# Minibinder design against a Gemmatimonadaceae TNase-like protein

The target is a TNase-like domain-containing protein from a Gemmatimonadaceae bacterium.

Target sequence: MPYAKFPPPEWYWRFPVREYVRALDGDTFRVLIDQGDSDYSMVTVRLEGIDCYELGDPNGKGIEAAAFADYRMLAARSITIETTDARERYTFGRYRGLVFCDGKNLADLLRAAGYEKPGDSA

Starting binder: MAPNGRLTPEDLERIRAFDGSSAERLALARRLAGVNAIAYARNGPDFDEADERFRENLRAIRELR

Predicted starting complex, target first:
């Protein structure tokens, strides 16, 4: 049963990525994060603010989104994640947050490359 | 040849000659697309151009079918 024993901090949780493992799809990644003091955690990160084409997309855009994200993550010299709700990480085994490749927001890069699926309002 | 971020003729031949499932061949192709774009980004002017080269590589992979 998920629970919070103490109030969350008022700041963003920001973790360097020690190792990039792979893209699960265009907006979901497996990474080893550095939580300080040589404490590392293997986590899944879901990108905030974007919804990429699904892997099953009939035009292959989901597979291409995952490939683009993978290329950018592998190209980066520095990757960090930022999240505001760390309690989700244990219960669901994943963070929701922002991923920065060399300081650039990966969600913005995916959107600019055309991998955000259309919303209902579009 | 100087890297320009595009799949090379050698890469394209490796993809065409790959003797495995269609899914495995496409995975090889996408890995090679990434390798070329990464090399270009690291030796070239910026990532905006490397991103376009990567997308060009993905289009070329579609044409191989």
């Amino acid at each position: 049963m998920p629970y919070a024993k103490f109030p969350p901090p008022e700041w963003y949780w920001r973790f360097p990525v020690r190792e990039y493992v792979r893209a699960l799809d265009g907006d979901t990644f497996r990474v080893l994060i550095d939580q300080g003091d040589s404490d590392y955690s293997m986590v899944t990160v879901r990108l905030e603010g974007i919804d990429c084409y699904e892997l099953g997309d009939p035009n292959g855009k989901g597979i291409e989104a995952a490939a683009f994200a993978d290329y950018r993550m592998l190209a980066a010299r520095s990757i960090t994640i930022e999240t505001t709700d760390a309690r989700e990480r244990y219960t669901f085994g994943r963070y929701r947050g922002l991923v920065f490749c060399d300081g650039k927001n990966l969600a913005d890069l995916l959107r600019a490359a055309g991998y955000e699926k259309p919303g209902d309002s579009a | 040849m100087a890297p320009n971020g595009r799949l090379t003729p050698e890469d394209l031949e490796r993809i065409r000659a790959f003797d495995g499932s269609s899914a495995e061949r496409l995975a090889l192709a996408r890995r090679l697309a990434g390798v070329n774009a990464i090399a270009y980004a690291r030796n070239g002017p910026d990532f905006d151009e490397a991103d376009e080269r990567f997308r060009e590589n993905l289009r070329a992979i579609r044409e191989l079918r």

All structures and binding effects here are computed, not measured.

## Variant 1

Q: What does L58R do in the binder's helix 3?

A: Predicted affinity is far lower. Leu58 packs against target Glu64, while the arginine variant has no reliable pose. Although the charges look complementary, a compact nonpolar side chain may fit better here.

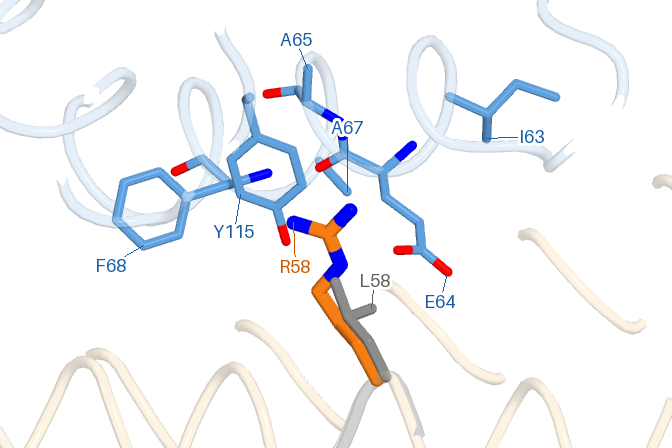
L58R, overlaid on the parent's pose near target Glu64 and Ala67, with the old side chain gray, the new one orange and target residues blue. Throughout, dashed lines are the polar contacts of just the one model drawn; some don't hold up in repeat predictions, and the text doesn't count them.

## Variant 2

Q: How does the opposite charge, L58E, fare?

A: It is predicted to bind far worse, and its placement is uncertain. Glutamate could repel target Glu64, but since both charges cost affinity in the model, losing leucine's packing is the likelier shared cause.

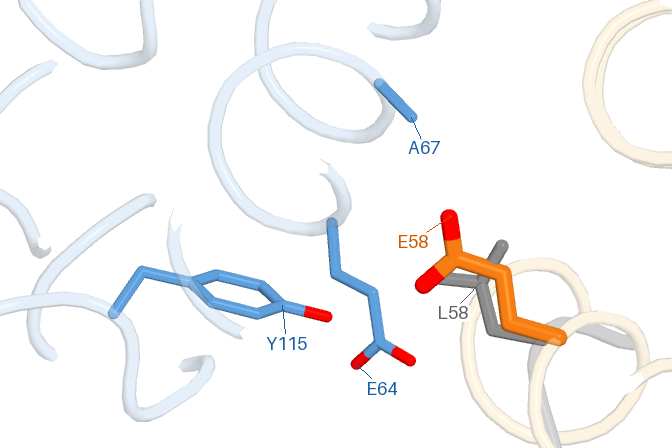
L58E, overlaid on the parent's pose near target Glu64, Ala67 and Tyr115.

## Variant 3

Q: What happens with F47D in helix 3?

A: Predicted affinity drops sharply. Binder Phe47 rests against target Arg72 and Ala75. Aspartate yields no dependable pose, suggesting that a possible charge pair with Arg72 cannot replace the ring's broad surface.

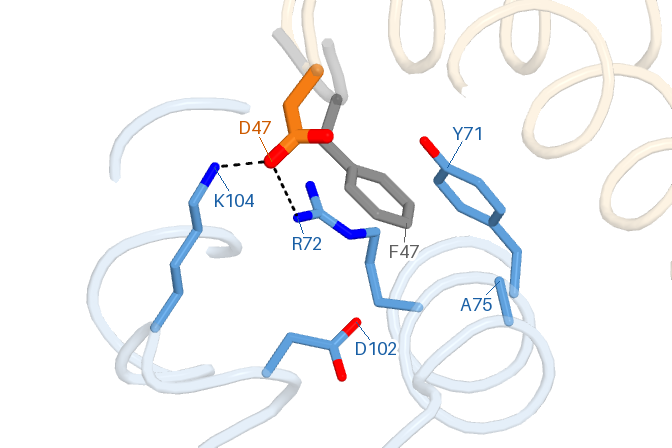
F47D with target Tyr71, Arg72 and Ala75.

## Variant 4

Q: What is the effect of R62H, late in helix 3?

A: The variant is predicted to bind worse, with no well-defined pose. Binder Arg62 forms a salt bridge with target Glu64, which the shorter, mostly neutral histidine probably cannot maintain.

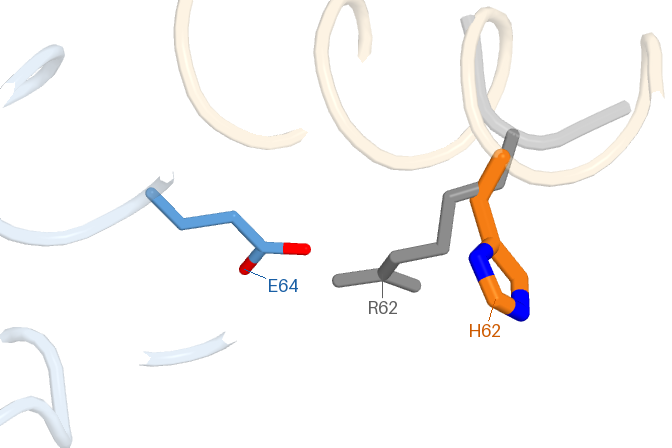
R62H with target Glu64.

## Variant 5

Q: How does F47E compare with the parent sequence?

A: Predicted affinity is lower, though the loss is smaller than with aspartate. The pose is unresolved. Glutamate is longer, but presumably still lacks the flat face that Phe47 offers target Arg72 and Ala75.

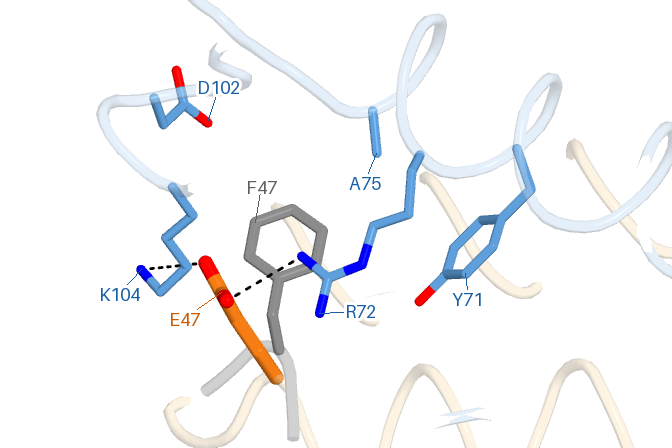
F47E with target Tyr71, Arg72 and Ala75.

## Variant 6

Q: What follows from A50I in helix 3?

A: The binder is predicted to bind much worse. Its Ala50 backbone hydrogen-bonds to target Tyr71. The variant cannot be placed reliably, but a bulky, branched side chain may obstruct that close approach.

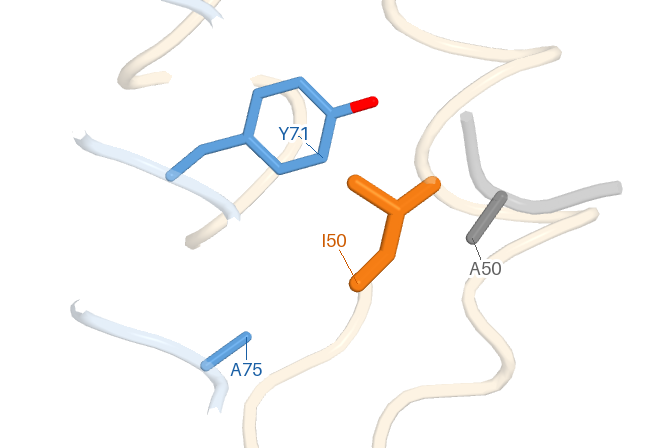
A50I with target Tyr71 and Ala75.

## Variant 7

Q: What about D51H, the next position along?

A: Predicted affinity is far lower, and no convincing pose emerges. Binder Asp51 packs against target Phe68 and Tyr71, hydrogen-bonds to Tyr71 through backbone and side chain, and forms a salt bridge with Arg72. Histidine lacks the negative charge and probably disrupts this network.

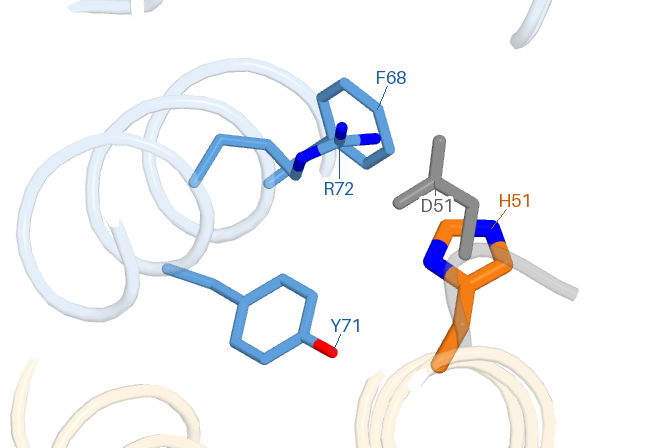
D51H with target Phe68, Tyr71 and Arg72.

## Variant 8

Q: How does R55Y affect helix 3's contribution?

A: This mutation is predicted to weaken binding greatly, leaving the pose in doubt. Binder Arg55 lies against target Ala113. A rigid ring may fit poorly where a flexible chain can adapt.

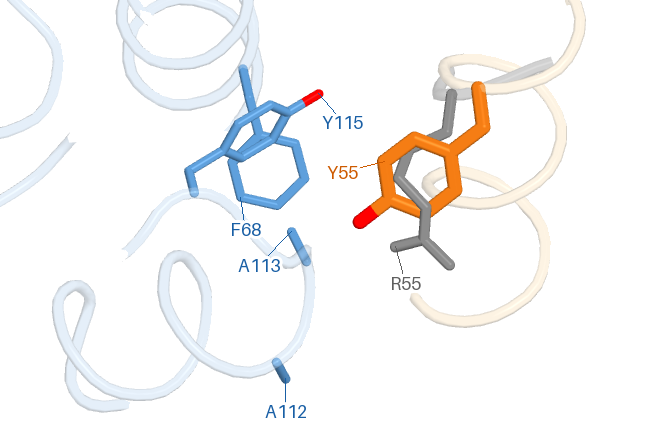
R55Y with target Phe68, Ala112, Ala113 and Tyr115.

## Variant 9

Q: What does the small, neutral replacement F47A do?

A: It is predicted to bind far worse, without a settled pose. Alanine removes the ring that meets target Arg72 and Ala75 and adds no charge, so lost packing alone appears enough to do harm.

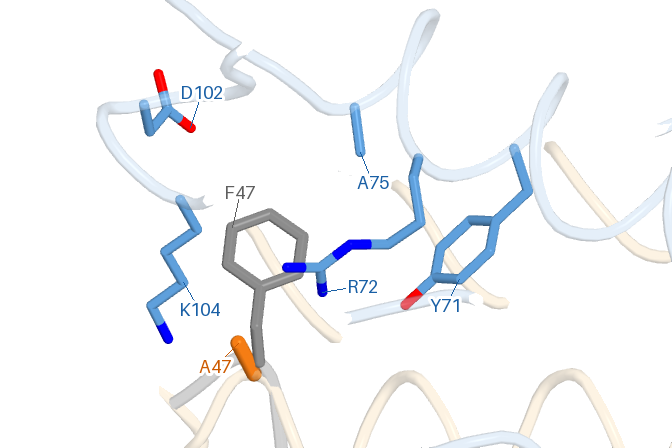
F47A with target Tyr71, Arg72 and Ala75.

## Variant 10

Q: And the larger hydrophobic replacement F47L?

A: Predicted affinity is again much lower, and the binder's placement is unclear. Hydrophobicity alone seems insufficient: the surface at target Arg72 and Ala75 appears to suit a flat aromatic ring.

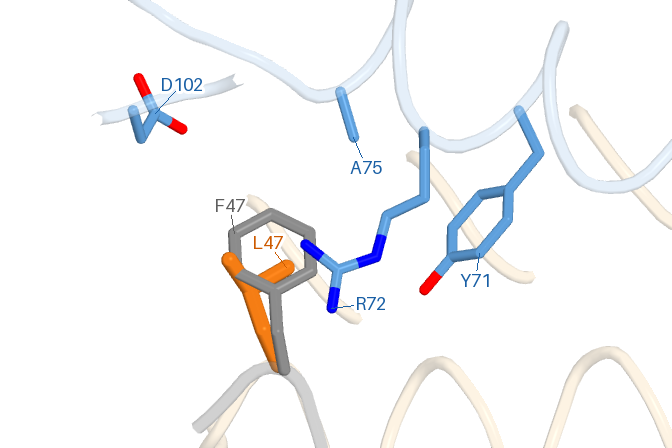
F47L with target Tyr71, Arg72 and Ala75.

## Variant 11

Q: What comes of D48A in helix 3?

A: The variant is predicted to bind better and becomes the parent sequence. Neither Asp48 nor Ala48 touches the target consistently, and binder Asp51 loses its packing against target Tyr71, so contacts do not explain the gain. Alanine may help by stabilizing the helix.

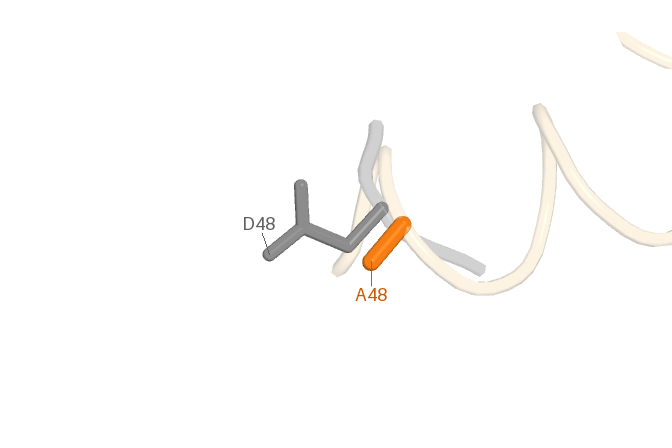
D48A, with no target residue close enough to draw.

## Variant 12

Q: What does adding R30A in helix 2 do?

A: Predicted affinity is far higher, and the mutation joins D48A in the parent sequence. Binder Arg30 packs against target Ile63 and Ala67, which alanine only grazes. However, binder Leu26 now meets target Gly60 and Ile63, and Phe47 gains packing against target Tyr71. Removing a long, charged side chain from this nonpolar patch may let the binder settle more closely.

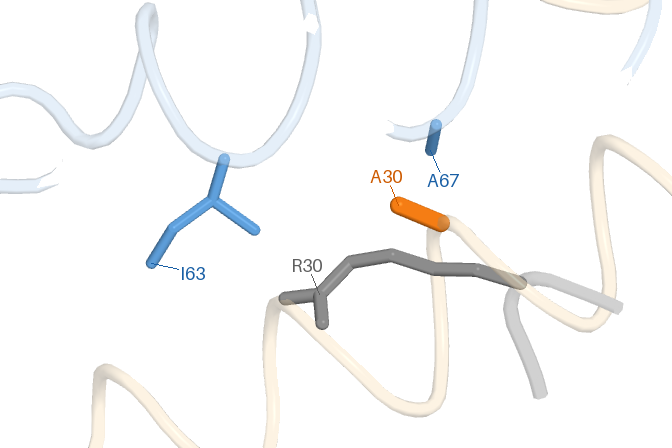
R30A with target Ile63 and Ala67.

## Variant 13

Q: How does R42N, also in helix 2, fare?

A: It is predicted to bind far worse. In the parent sequence, Arg42 hydrogen-bonds to the backbone of target Leu74. Asparagine loses that bond and just brushes Ala75, probably because it is too short to reach.

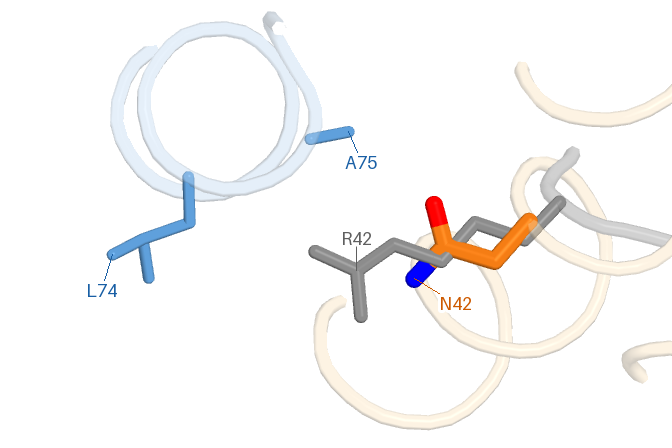
R42N with target Leu74 and Ala75.

## Variant 14

Q: What happens with the larger ring of F47W?

A: Predicted affinity is lower. Tryptophan packs against target Tyr71, Arg72 and Ala75, just as Phe47 now does, so the contacts alone give no explanation. Its extra bulk may fit less comfortably.

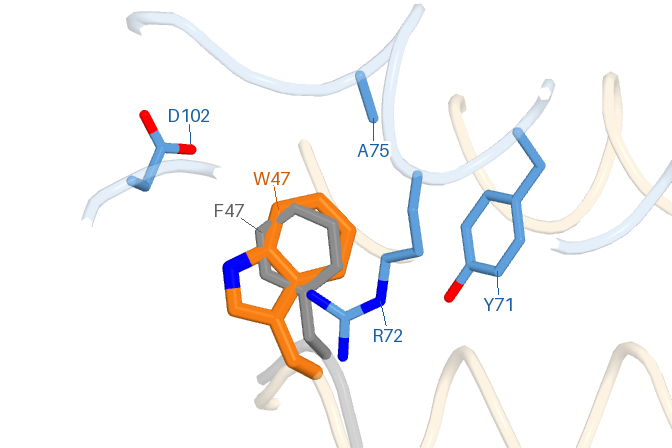
F47W with target Tyr71, Arg72 and Ala75.

## Variant 15

Q: What is the effect of A37K in helix 2?

A: The binder is predicted to bind much worse and has no trustworthy pose. Its Ala37 sits against target Tyr71. Lysine may crowd that ring and bring positive charge near target Arg72.

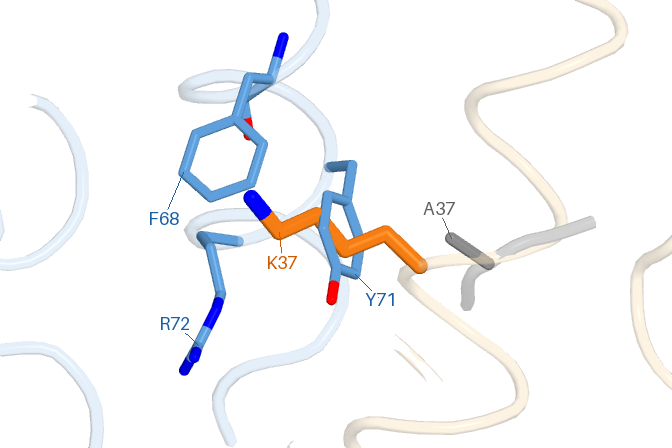
A37K, overlaid on the parent's pose near target Phe68, Tyr71 and Arg72.

## Variant 16

Q: What does A2P do in the binder's N-terminal loop?

A: Predicted affinity is higher, and the mutation is kept. Neither residue makes a lasting target contact, so the interface offers no reason. Proline might stiffen the loop.

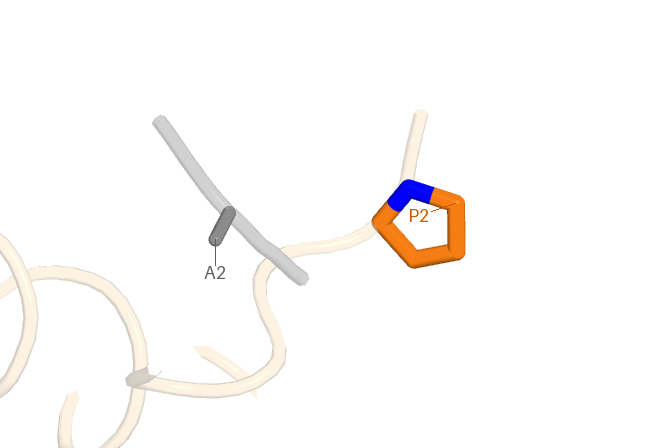
A2P, with the old binder overlaid on the new pose and no target residue close enough to draw.

## The final design

The best design combines A2P, R30A and D48A. It is predicted to bind far better than the starting binder, with a confidently modelled interface.

Final binder: MPPNGRLTPEDLERIRAFDGSSAERLALAARLAGVNAIAYARNGPDFAEADERFRENLRAIRELR

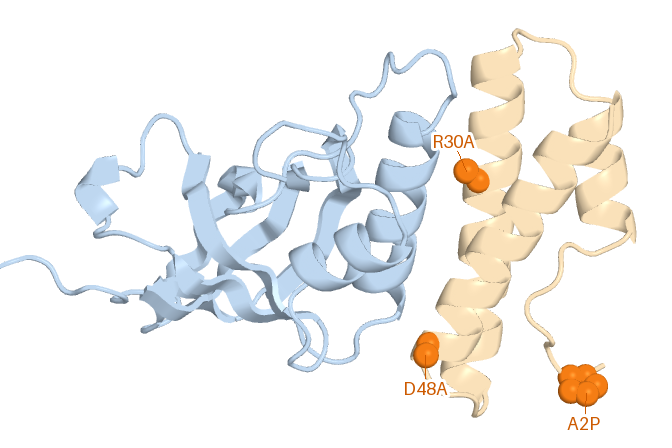
The final complex, with the target pale blue, the binder pale orange and the mutated side chains as orange spheres.

## What this target wants

The predictions favor a binder whose helices 2 and 3 cover the target's helical surface from Ile63 to Ala75. At its center, target Tyr71 meets binder Ala37, Ile38, Phe47 and Asp51. Position 47 favors phenylalanine over every acidic, aliphatic or larger replacement tried, and positions 37 and 50 favor small side chains. Leu58 supplies nonpolar packing against target Glu64. Leu26, Ile38 and Phe54 also pack against the target, though none is tested by mutation.

Reach and charge appear to matter at the polar contacts. The predictions favor aspartate at binder position 51 for target Tyr71 and Arg72, and arginine at 42 for the Leu74 backbone, at 55 against Ala113, and at 62 for Glu64. In the final model, Arg62 also hydrogen-bonds to the backbone of target Asn59.

Alanine is favored over arginine at binder position 30, facing target Ile63 and Ala67. Away from the interface, Ala48 and Pro2 raise predicted affinity for uncertain reasons. The predictions argue against crowding target Tyr71, shortening the polar anchors, or trading well-fitted hydrophobic packing for a charge simply because an opposite charge lies nearby.